# Substitutions at a Minibinder Interface with Ferrous Iron Transport Protein A

The surface considered here joins two kinds of chemistry. One part is a strand-rich face with a nonpolar patch, edged by polar and positively charged side chains; the other is a helix that carries more positive charge and an exposed aromatic ring. Both belong to bacterial ferrous iron transport protein A, a small protein associated with iron uptake. The binder is a 93-residue helical minibinder. No laboratory measurement supports what follows: the structures and the binding outcomes are all computed.

Target sequence: MEGRVVLLNGDMVGVRLNDSSYSVFRMIDQLKQVPVEIGDSFIGSLSTTGPQLLLHCRTQQWVEVRIKLARSQIAAKTKRFIRSSTPRLAH

Starting binder sequence: MYYEYRLQYLLNRFKRAKSYEESRRLFFEFIRVAREFIREMKEYFRREGDEEMLRELDEYLRKFDELEREFEKDFDKNEFYVIMQALLLMFFN

Structure prediction before any mutation:
């Protein structure tokens, strides 16, 4: 599974997956600083929470991470129903 | 759409917060508003009979409980800021 970096702040990385879902992970490797940039790709088990080992494609380095938020379909399904039937909100 | 604006406002305030207490107040309010959104979505999808979506929405409610506990236990401003940004993307993009 491949994710493209769209959020980056310190050790925290948010990636967008091919199905328009997202995952958020924290990089754990304190001894080697991998130079992650917006637009970079990670490959690995991005949809499973907890400790994972991901490949950082641009540097070809393996990065130990902890997945904090795993893949979700909520945006895709909610967008369709919101546009056709908007939930009632307080005025 | 009202929820998106409220959550974005709280995220922007959270970014600028200068103390743990202010950050906590804003994060917990963000989660409270997110729970309101999720509950309204559950009502909508319940009427539609979409059991898969109902399960996913319940998983988010459980995740919110976990996030609040993590916030109290192991506060890291940057971590929670990215999580809040990601939740907005997951819900509205």
């Amino acid at each position: 599974m491949e994710g493209r970096v769209v959020l980056l702040n310190g050790d925290m990385v948010g990636v967008r997956l091919n199905d328009s879902s997202y995952s958020v992970f924290r990089m754990i490797d304190q001894l080697k600083q991998v130079p992650v940039e917006i637009g970079d790709s990670f490959i690995g088990s991005l949809s499973t929470t907890g400790p994972q080992l991901l490949l950082h494609c641009r540097t070809q380095q393996w990065v130990e991470v902890r997945i904090k938020l795993a893949r979700s379909q909520i945006a895709a399904k909610t967008k369709r129903f919101i546009r056709s039937s908007t939930p009632r909100l307080a005025h | 759409m009202y929820y998106e604006y409220r959550l974005q406002y709280l995220l922007n305030r959270f970014k600028r917060a200068k103390s743990y207490e202010e950050s906590r107040r804003l994060f917990f309010e963000f989660i409270r508003v997110a729970r309101e959104f999720i509950r309204e979505m559950k009502e909508y999808f319940r009427r539609e009979g979409d059991e898969e979506m109902l399960r996913e929405l319940d998983e988010y409610l459980r995740k919110f409980d976990e996030l609040e506990r993590e916030f109290e236990k192991d506060f890291d401003k940057n971590e929670f800021y990215v999580i809040m940004q990601a939740l907005l993307l997951m819900f509205f993009n």

On the target, Leu7, Met12, Tyr22, Val24 and Leu69 form much of the nonpolar patch, with Arg26 and Lys68 nearby. Ser72, Gln73 and Ile74 lead into the helix bearing Lys77, Arg80 and Phe81. In the starting model, binder helix 4 lay over the strands, while helices 2 and 3 faced the target helix. Each variant below was built on the template, meaning the best design so far, and replaced it only if predicted to bind better.

Variant 1. Ala86→Ile, in helix 4, was combined with Asn93→Gly, in the C-terminal loop. The predicted binding outcome for the pair, with the template as the point of comparison, was a loss. Binder Ala86 had lightly touched target Leu7, Val24 and Leu69, and Asn93 had lightly touched Arg16, Tyr22, Ala75 and Lys79. The variant's placement was not modelled reliably, so its new contacts are unknown. Isoleucine is nonpolar, like its surroundings, so chemistry at position 86 does not obviously explain the result.

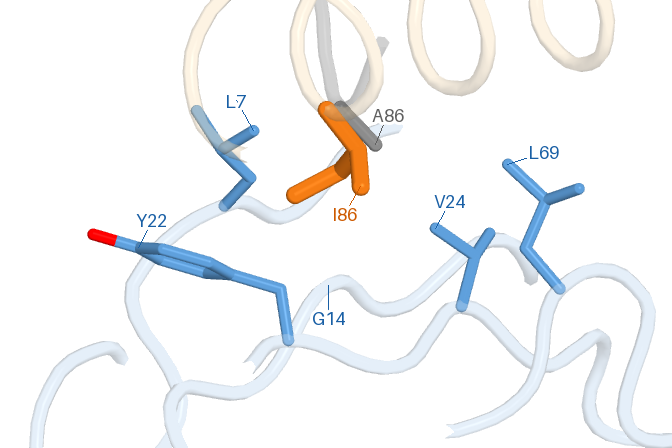
Ala86→Ile, with the old side chain in gray, the new one in orange and target residues Leu7, Gly14, Tyr22, Val24 and Leu69 in blue. In every panel, a dashed line is a polar contact in that particular model; the text counts only contacts that most of the models share.

Variant 2. Asp50→Ser, in a loop, was combined with Ala86→Pro, in helix 4. In our computational screen, the pair was predicted to weaken binding. Asp50 had formed a salt bridge with target Lys77, which uncharged serine cannot do. Ala86 had made only light contact with Leu7, Val24 and Leu69. No dependable model of the new interface was obtained. Proline commonly disturbs helices, which may have contributed, but the two effects were not separated.

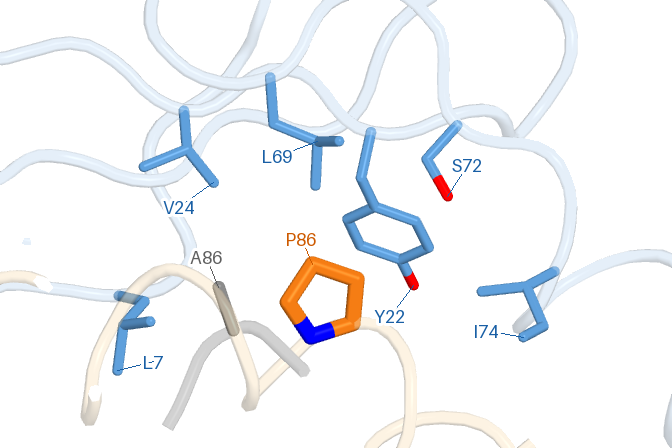
Ala86→Pro, shown with target residues Leu7, Tyr22, Val24, Leu69, Ser72 and Ile74.

Variant 3. Val82→Leu and Ala86→Ile were both placed in helix 4. The variant was predicted to bind the target far more tightly than the template. Val82 had packed on target Leu7 and Met12; Leu82 packed on those two and on Leu8, Val13 and Val24. Ile86 packed on Leu7 and Tyr22, where alanine had made only light contact. The binder also shifted: Phe37 and Met41 gained contact with target Ile82, and Met53 with Thr78, while Phe45 left Lys77, Met53 left Ile74 and Glu56 lost its hydrogen bond to Ser72. The larger side chains probably filled the nonpolar patch better, though the share of each is unknown. Both were carried forward.

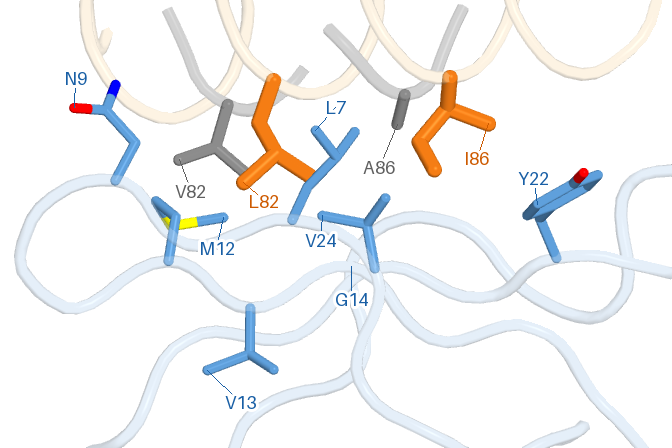
Val82→Leu and Ala86→Ile, shown with target residues Leu7, Asn9, Met12, Val13, Gly14, Tyr22 and Val24.

Variant 4. Gln8→Glu, in helix 1, was combined with Glu56→Lys, in helix 3. The predicted binding outcome, measured against the new template, was a loss. Position 8 had no steady target contact before or after. The Glu56 side chain had hydrogen-bonded to the backbone of target Ala75 and packed against that residue; Lys56 did neither. Phe45 gained contact with Lys77, but Phe91 lost Ile82, and binder Asp76 came close to the like-charged Asp11. The missing hydrogen bond may have contributed to the predicted loss.

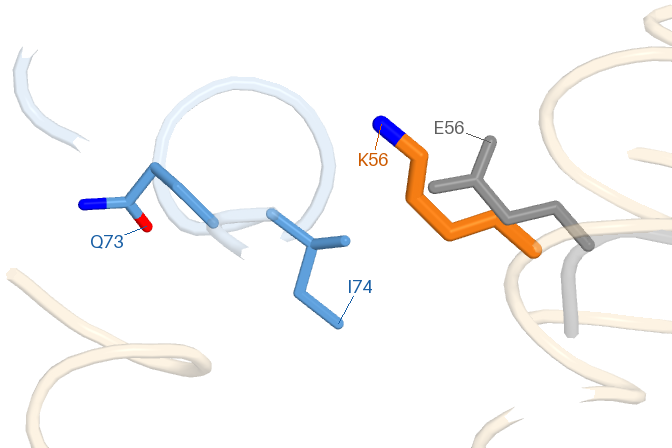
Glu56→Lys, with the old binder laid onto the new pose and target residues Gln73 and Ile74 drawn.

Variant 5. Tyr44→Val, in helix 2, was combined with Met90→Phe, in helix 4. In our computational screen, this pair was predicted to weaken binding greatly. Tyr44 had packed on target Phe81, and Met90 on Tyr22, Ser72, Gln73 and Ile74. The model gave no trustworthy position for either replacement. Valine lacks the aromatic ring that had faced Phe81, a possible cause, but the effect of Phe90 was not isolated.

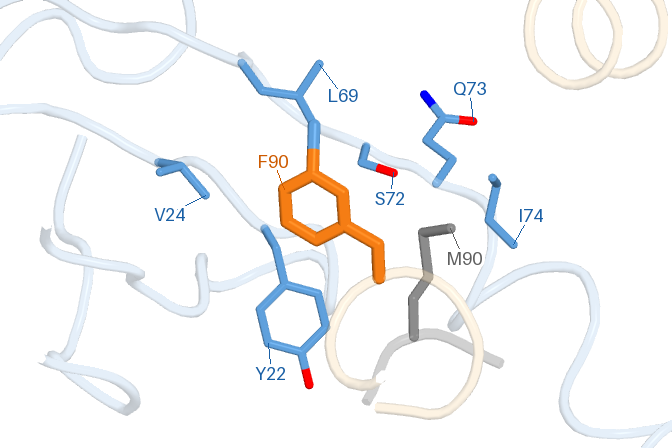
Met90→Phe, shown with target residues Tyr22, Val24, Leu69, Ser72, Gln73 and Ile74.

Variant 6. Phe37→Gln and Phe45→Arg both lay in helix 2. The variant was expected to bind the target far less tightly than the template. Yet Gln37 still packed on target Ile82, as Phe37 had, and Arg45 still packed on Phe81, as Phe45 had. The backbone of Phe92 even gained a hydrogen bond to Arg83. The contacts therefore do not account for the predicted loss; one possibility is that another positive charge was unwelcome near Lys77.

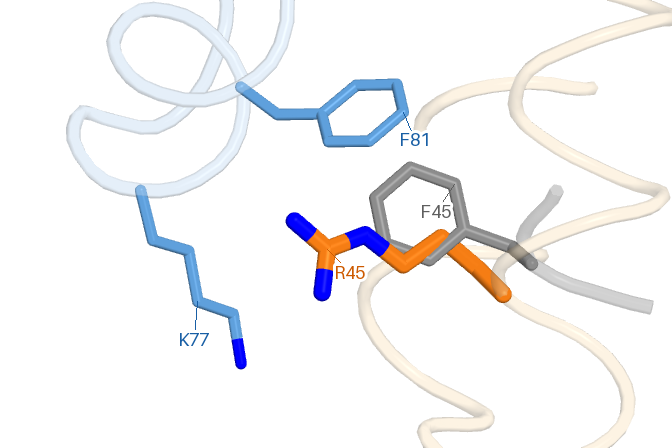
Phe45→Arg, shown with target residues Lys77 and Phe81.

Variant 7. Met41→Glu, in helix 2, was combined with Asp50→Asn, in a loop. The predicted binding outcome, relative to the template, was a large loss. Met41 had packed on target Thr78, Phe81 and Ile82, while Asp50 had formed a salt bridge with Lys77. Asparagine is neutral and cannot replace that salt bridge. The new interface could not be modelled with confidence. Putting a charged side chain among largely nonpolar neighbors may also have counted against the variant, but the pair leaves this unresolved.

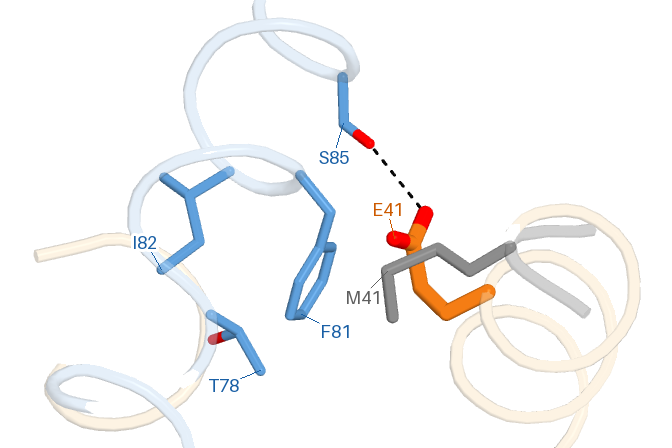
Met41→Glu, shown with target residues Thr78, Phe81, Ile82 and Ser85.

Variant 8. Tyr44→Phe, in helix 2, was combined with Glu79→Arg, in helix 4. In our computational screen, the pair was predicted to weaken binding severely. Phenylalanine keeps the ring that had packed on target Phe81 but lacks the hydroxyl. Glu79 had packed on Met12 and Lys68 and formed salt bridges with Arg26 and Lys68. The modelled pose was unreliable. Arginine reverses the charge beside two positive residues, so repulsion is a plausible contributor.

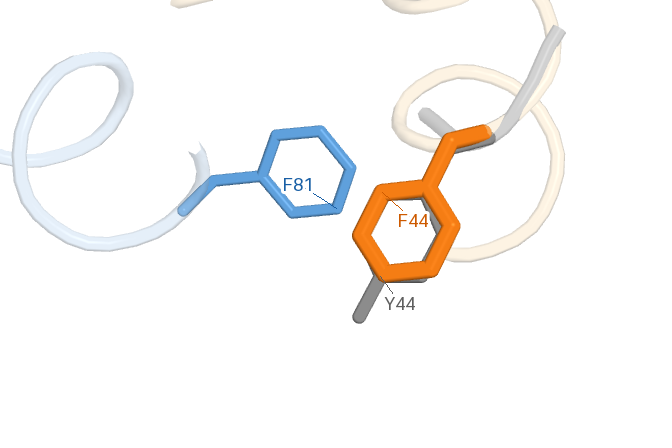
Tyr44→Phe, with the variant laid onto the earlier design's pose and target residue Phe81 drawn.

Variant 9. Met41→Leu, in helix 2, was combined with Ile86→Asn, in helix 4. The variant was expected to bind the target much less tightly than the template. Met41 had packed on target Thr78, Phe81 and Ile82, and Ile86 on Leu7 and Tyr22. Neither new side chain could be placed confidently. Asparagine's polar group suits the nonpolar patch poorly, which may be part of the explanation; leucine, still nonpolar, is harder to judge.

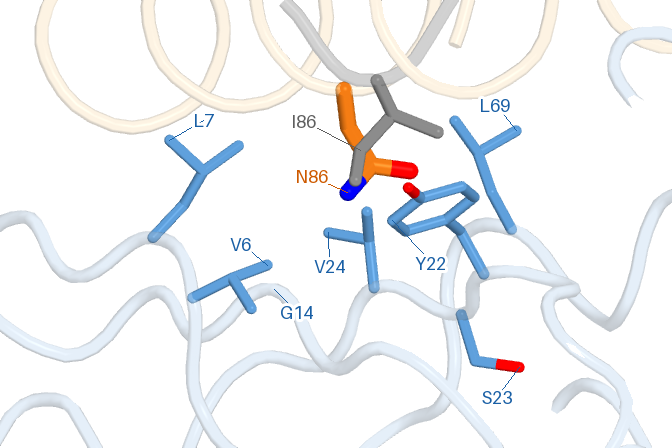
Ile86→Asn, shown with target residues Val6, Leu7, Gly14, Tyr22, Ser23, Val24 and Leu69.

Variant 10. Phe37→Tyr, in helix 2, was combined with Asn93→Asp, in the C-terminal loop. The predicted binding outcome, compared with the template, was a large loss. Tyr37 packed on target Phe81 instead of Ile82. The backbone of Asn93 had hydrogen-bonded to Arg83; Asp93 instead formed a salt bridge with Arg16 and a hydrogen bond to Tyr22. As the pose shifted, Met53 and Leu57 gained Ile74, and Tyr60 gained Ser72, but Met41 lost Ile82, Met53 lost Thr78 and Glu56 lost its bond to the Ala75 backbone. These mixed changes do not explain so large a predicted loss.

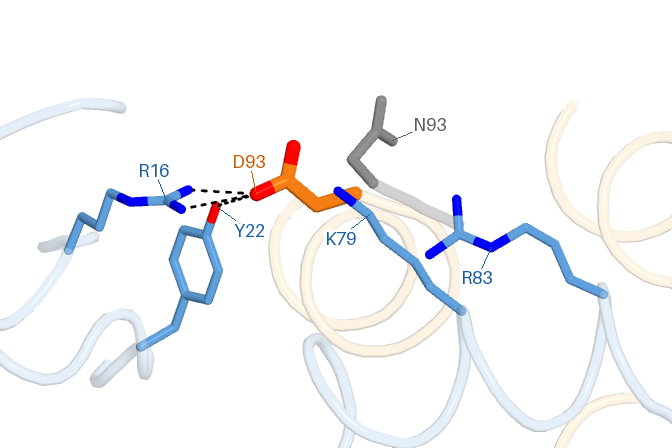
Asn93→Asp, shown with target residues Arg16, Tyr22, Lys79 and Arg83.

Variant 11. Glu79→Arg, in helix 4, returned with a different partner, Asn93→Ala, in the C-terminal loop. In our computational screen, this combination was predicted to weaken binding greatly. It put at risk Glu79's salt bridges with target Arg26 and Lys68, and the hydrogen bond from the backbone of Asn93 to Arg83. No reliable new pose was available. Charge repulsion at position 79 would fit both this result and variant 8, though neither tested Arg79 alone.

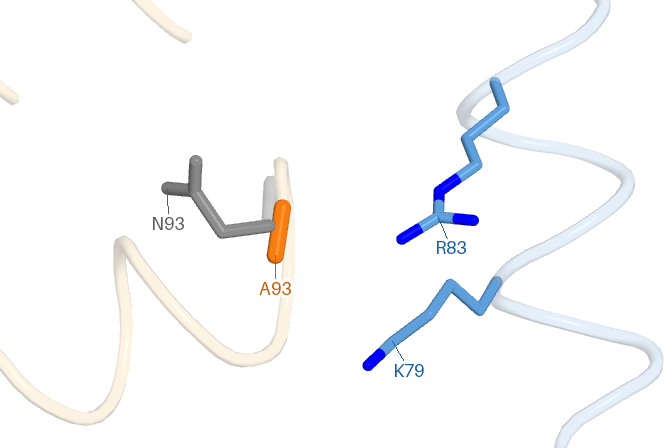
Asn93→Ala, with the variant laid onto the earlier design's pose and target residues Lys79 and Arg83 drawn.

Variant 12. Asp50→Glu, in a loop, was combined with Met90→Ser, in helix 4. The variant was predicted to bind the target more tightly than the template. Glu50 exchanged the salt bridge with target Lys77 for one with Arg80. Met90 had packed on Tyr22, Ser72, Gln73 and Ile74; Ser90 packed on Ser72 alone, hydrogen-bonded to it, and made backbone-to-backbone hydrogen bonds with Ile74 and Ala75. In the shifted pose, Phe37 moved from Ile82 to Thr78 and Phe45 from Phe81 to Lys77, Tyr44 gained Ser84, and Met41 lost Ile82. Serine's polarity probably suited Ser72, but the predicted gain belongs to the pair. Both substitutions were carried forward.

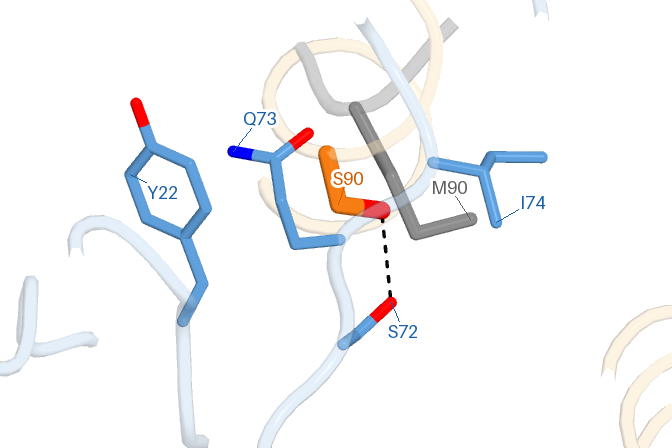
Met90→Ser, shown with target residues Tyr22, Ser72, Gln73 and Ile74.

Variant 13. Leu89→Ile and Ser90→Asn were neighbors in helix 4. The predicted binding outcome, with the updated template as the reference, was a large loss. Leu89 had packed on target Tyr22, while Ser90 had supplied the contacts with Ser72, Ile74 and Ala75 described above. The replacements had no reliable modelled positions. Asparagine is polar but larger than serine, so it may have fitted less well; the pair does not settle the point.

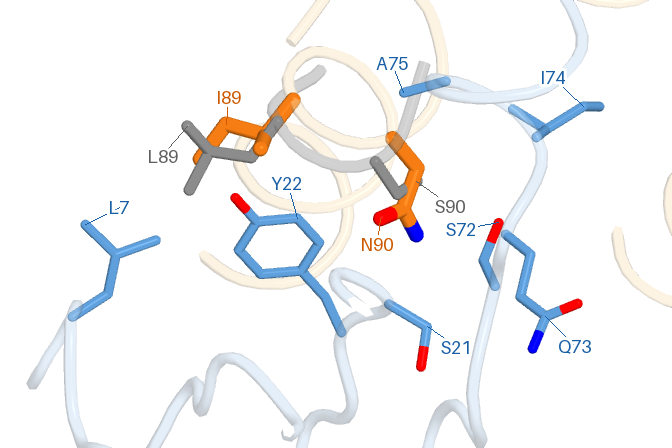
Ser90→Asn and Leu89→Ile, shown with target residues Leu7, Ser21, Tyr22, Ser72, Gln73, Ile74 and Ala75.

Variant 14. Glu50→Tyr, in a loop, was combined with Asn78→Leu, in helix 4. In our computational screen, the pair was predicted to weaken binding greatly. Tyr50 kept only a light contact with target Arg80 in place of the salt bridge. Leu78 still packed on Asn9, but the hydrogen bond from the binder's backbone at position 78 was gone, as was Leu82's contact with Asn9. Losing the negative charge at position 50 is one plausible contributor.

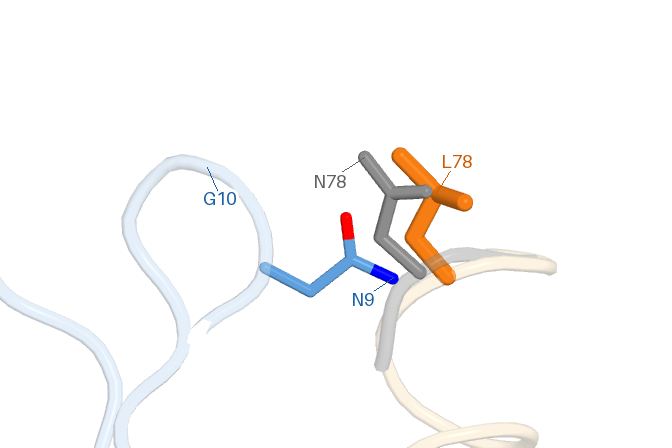
Asn78→Leu, shown with target residues Asn9 and Gly10.

Variant 15. Glu40→Asp, in helix 2, was combined with Leu57→Ile, in helix 3. The variant was expected to bind the target far less tightly than the template. Glu40's packing on target Phe81 and Leu57's light contact with Ile74 both disappeared. Phe45 lost Arg80, and the Tyr60 side chain lost its hydrogen bond to the Gln73 backbone. Lys63 exchanged a side-chain hydrogen bond to the Lys68 backbone for one to that of Ala70, and binder Ile83 gained Val24. The lost contacts are consistent with the prediction, but do not show which substitution mattered.

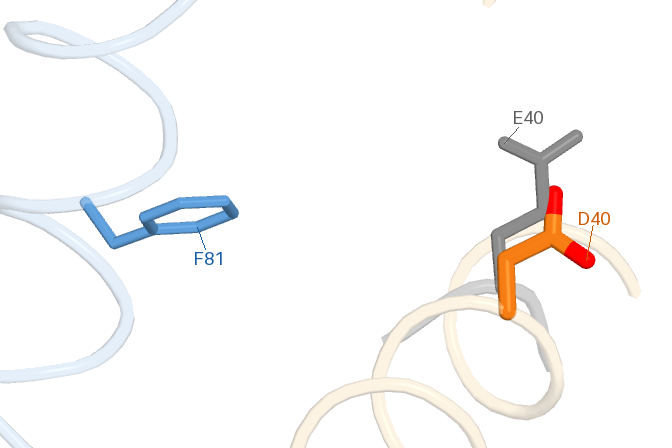
Glu40→Asp, shown with target residue Phe81.

Variant 16. Glu40→Arg and Tyr44→Trp both lay in helix 2. The predicted binding outcome, against the template, was a wash, and the template was kept. Arg40 only grazed target Phe81, on which Glu40 had packed. Trp44 retained contact with Phe81 and Ser84 but lost Arg80. The preserved aromatic contact may help explain the small net effect, although opposing effects of the two substitutions could also have canceled.

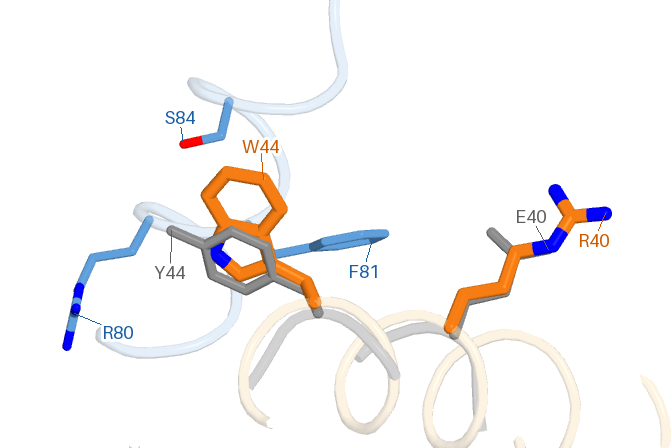
Tyr44→Trp and Glu40→Arg, shown with target residues Arg80, Phe81 and Ser84.

Variant 17. Lys63→Ala, in helix 3, was combined with Ser90→Met, in helix 4. In our computational screen, the pair was predicted to weaken binding greatly. The Lys63 side chain had hydrogen-bonded to the backbone of target Lys68 and packed on Leu69, and alanine is too short and nonpolar to do the same. Met90 restored the residue present before variant 12, giving up serine's hydroxyl near Ser72. The new pose was uncertain. Lost polar contacts may have contributed at either position.

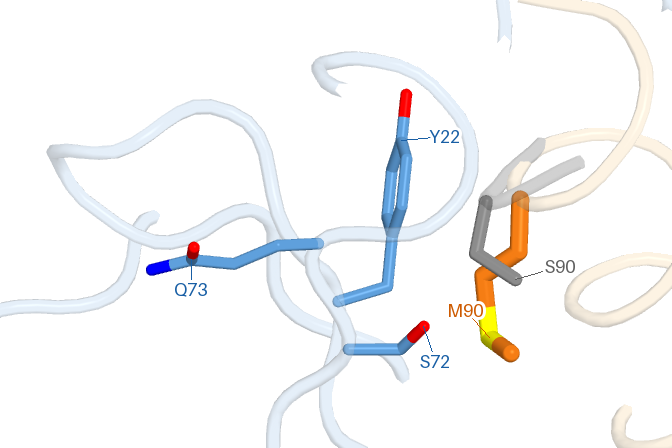
Ser90→Met, shown with target residues Tyr22, Ser72 and Gln73.

The best design overall was therefore the template from variant 12, which carried Val82→Leu, Ala86→Ile, Asp50→Glu and Met90→Ser. It was predicted to bind far better than the starting design, with a confidently modelled interface.

Final binder sequence: MYYEYRLQYLLNRFKRAKSYEESRRLFFEFIRVAREFIREMKEYFRREGEEEMLRELDEYLRKFDELEREFEKDFDKNEFYLIMQILLLSFFN

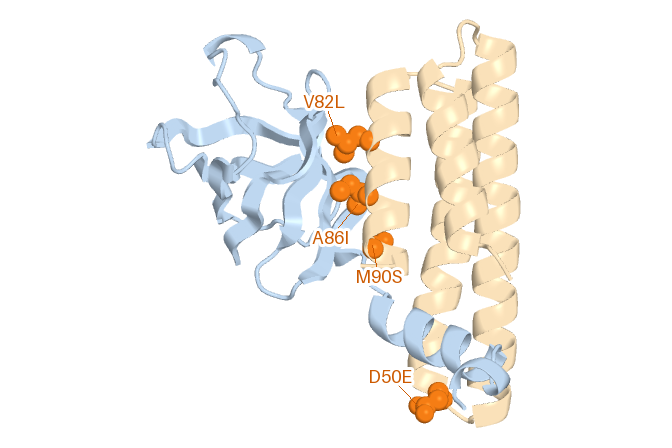
The whole final complex, with the target in pale blue, the binder in pale orange and the side chains that differ from the start as orange spheres.

What this target wants from a binder, as far as the predictions go, is a nonpolar core flanked by well-placed negative charge. In helix 4, they favor Leu82 and Ile86 together against the patch around Leu7, Tyr22 and Val24. Proline and asparagine at position 86 appeared only in variants with predicted losses, but so did isoleucine when paired with Gly93, so context matters. Glu79 is best kept opposite Arg26 and Lys68, since both variants with arginine there were predicted to fall far behind. At position 90, small, polar serine is favored beside Ser72; phenylalanine, asparagine and a return to methionine all accompanied large predicted losses.

Facing the target helix, an acidic residue at position 50 is favored near Lys77 and Arg80, and serine, asparagine and tyrosine there all came with predicted losses. Met41 is best left alone, and position 44 seems to want an aromatic side chain: tryptophan was tolerated, though the variant with phenylalanine was predicted to fare badly alongside Arg79. Phe37 and Phe45 are also safer kept, as are Glu56 and Lys63 with their polar contacts. Every change tried at Asn93 accompanied a predicted loss. Because substitutions were always tested in pairs, these are preferences to build on, not proven effects of single residues.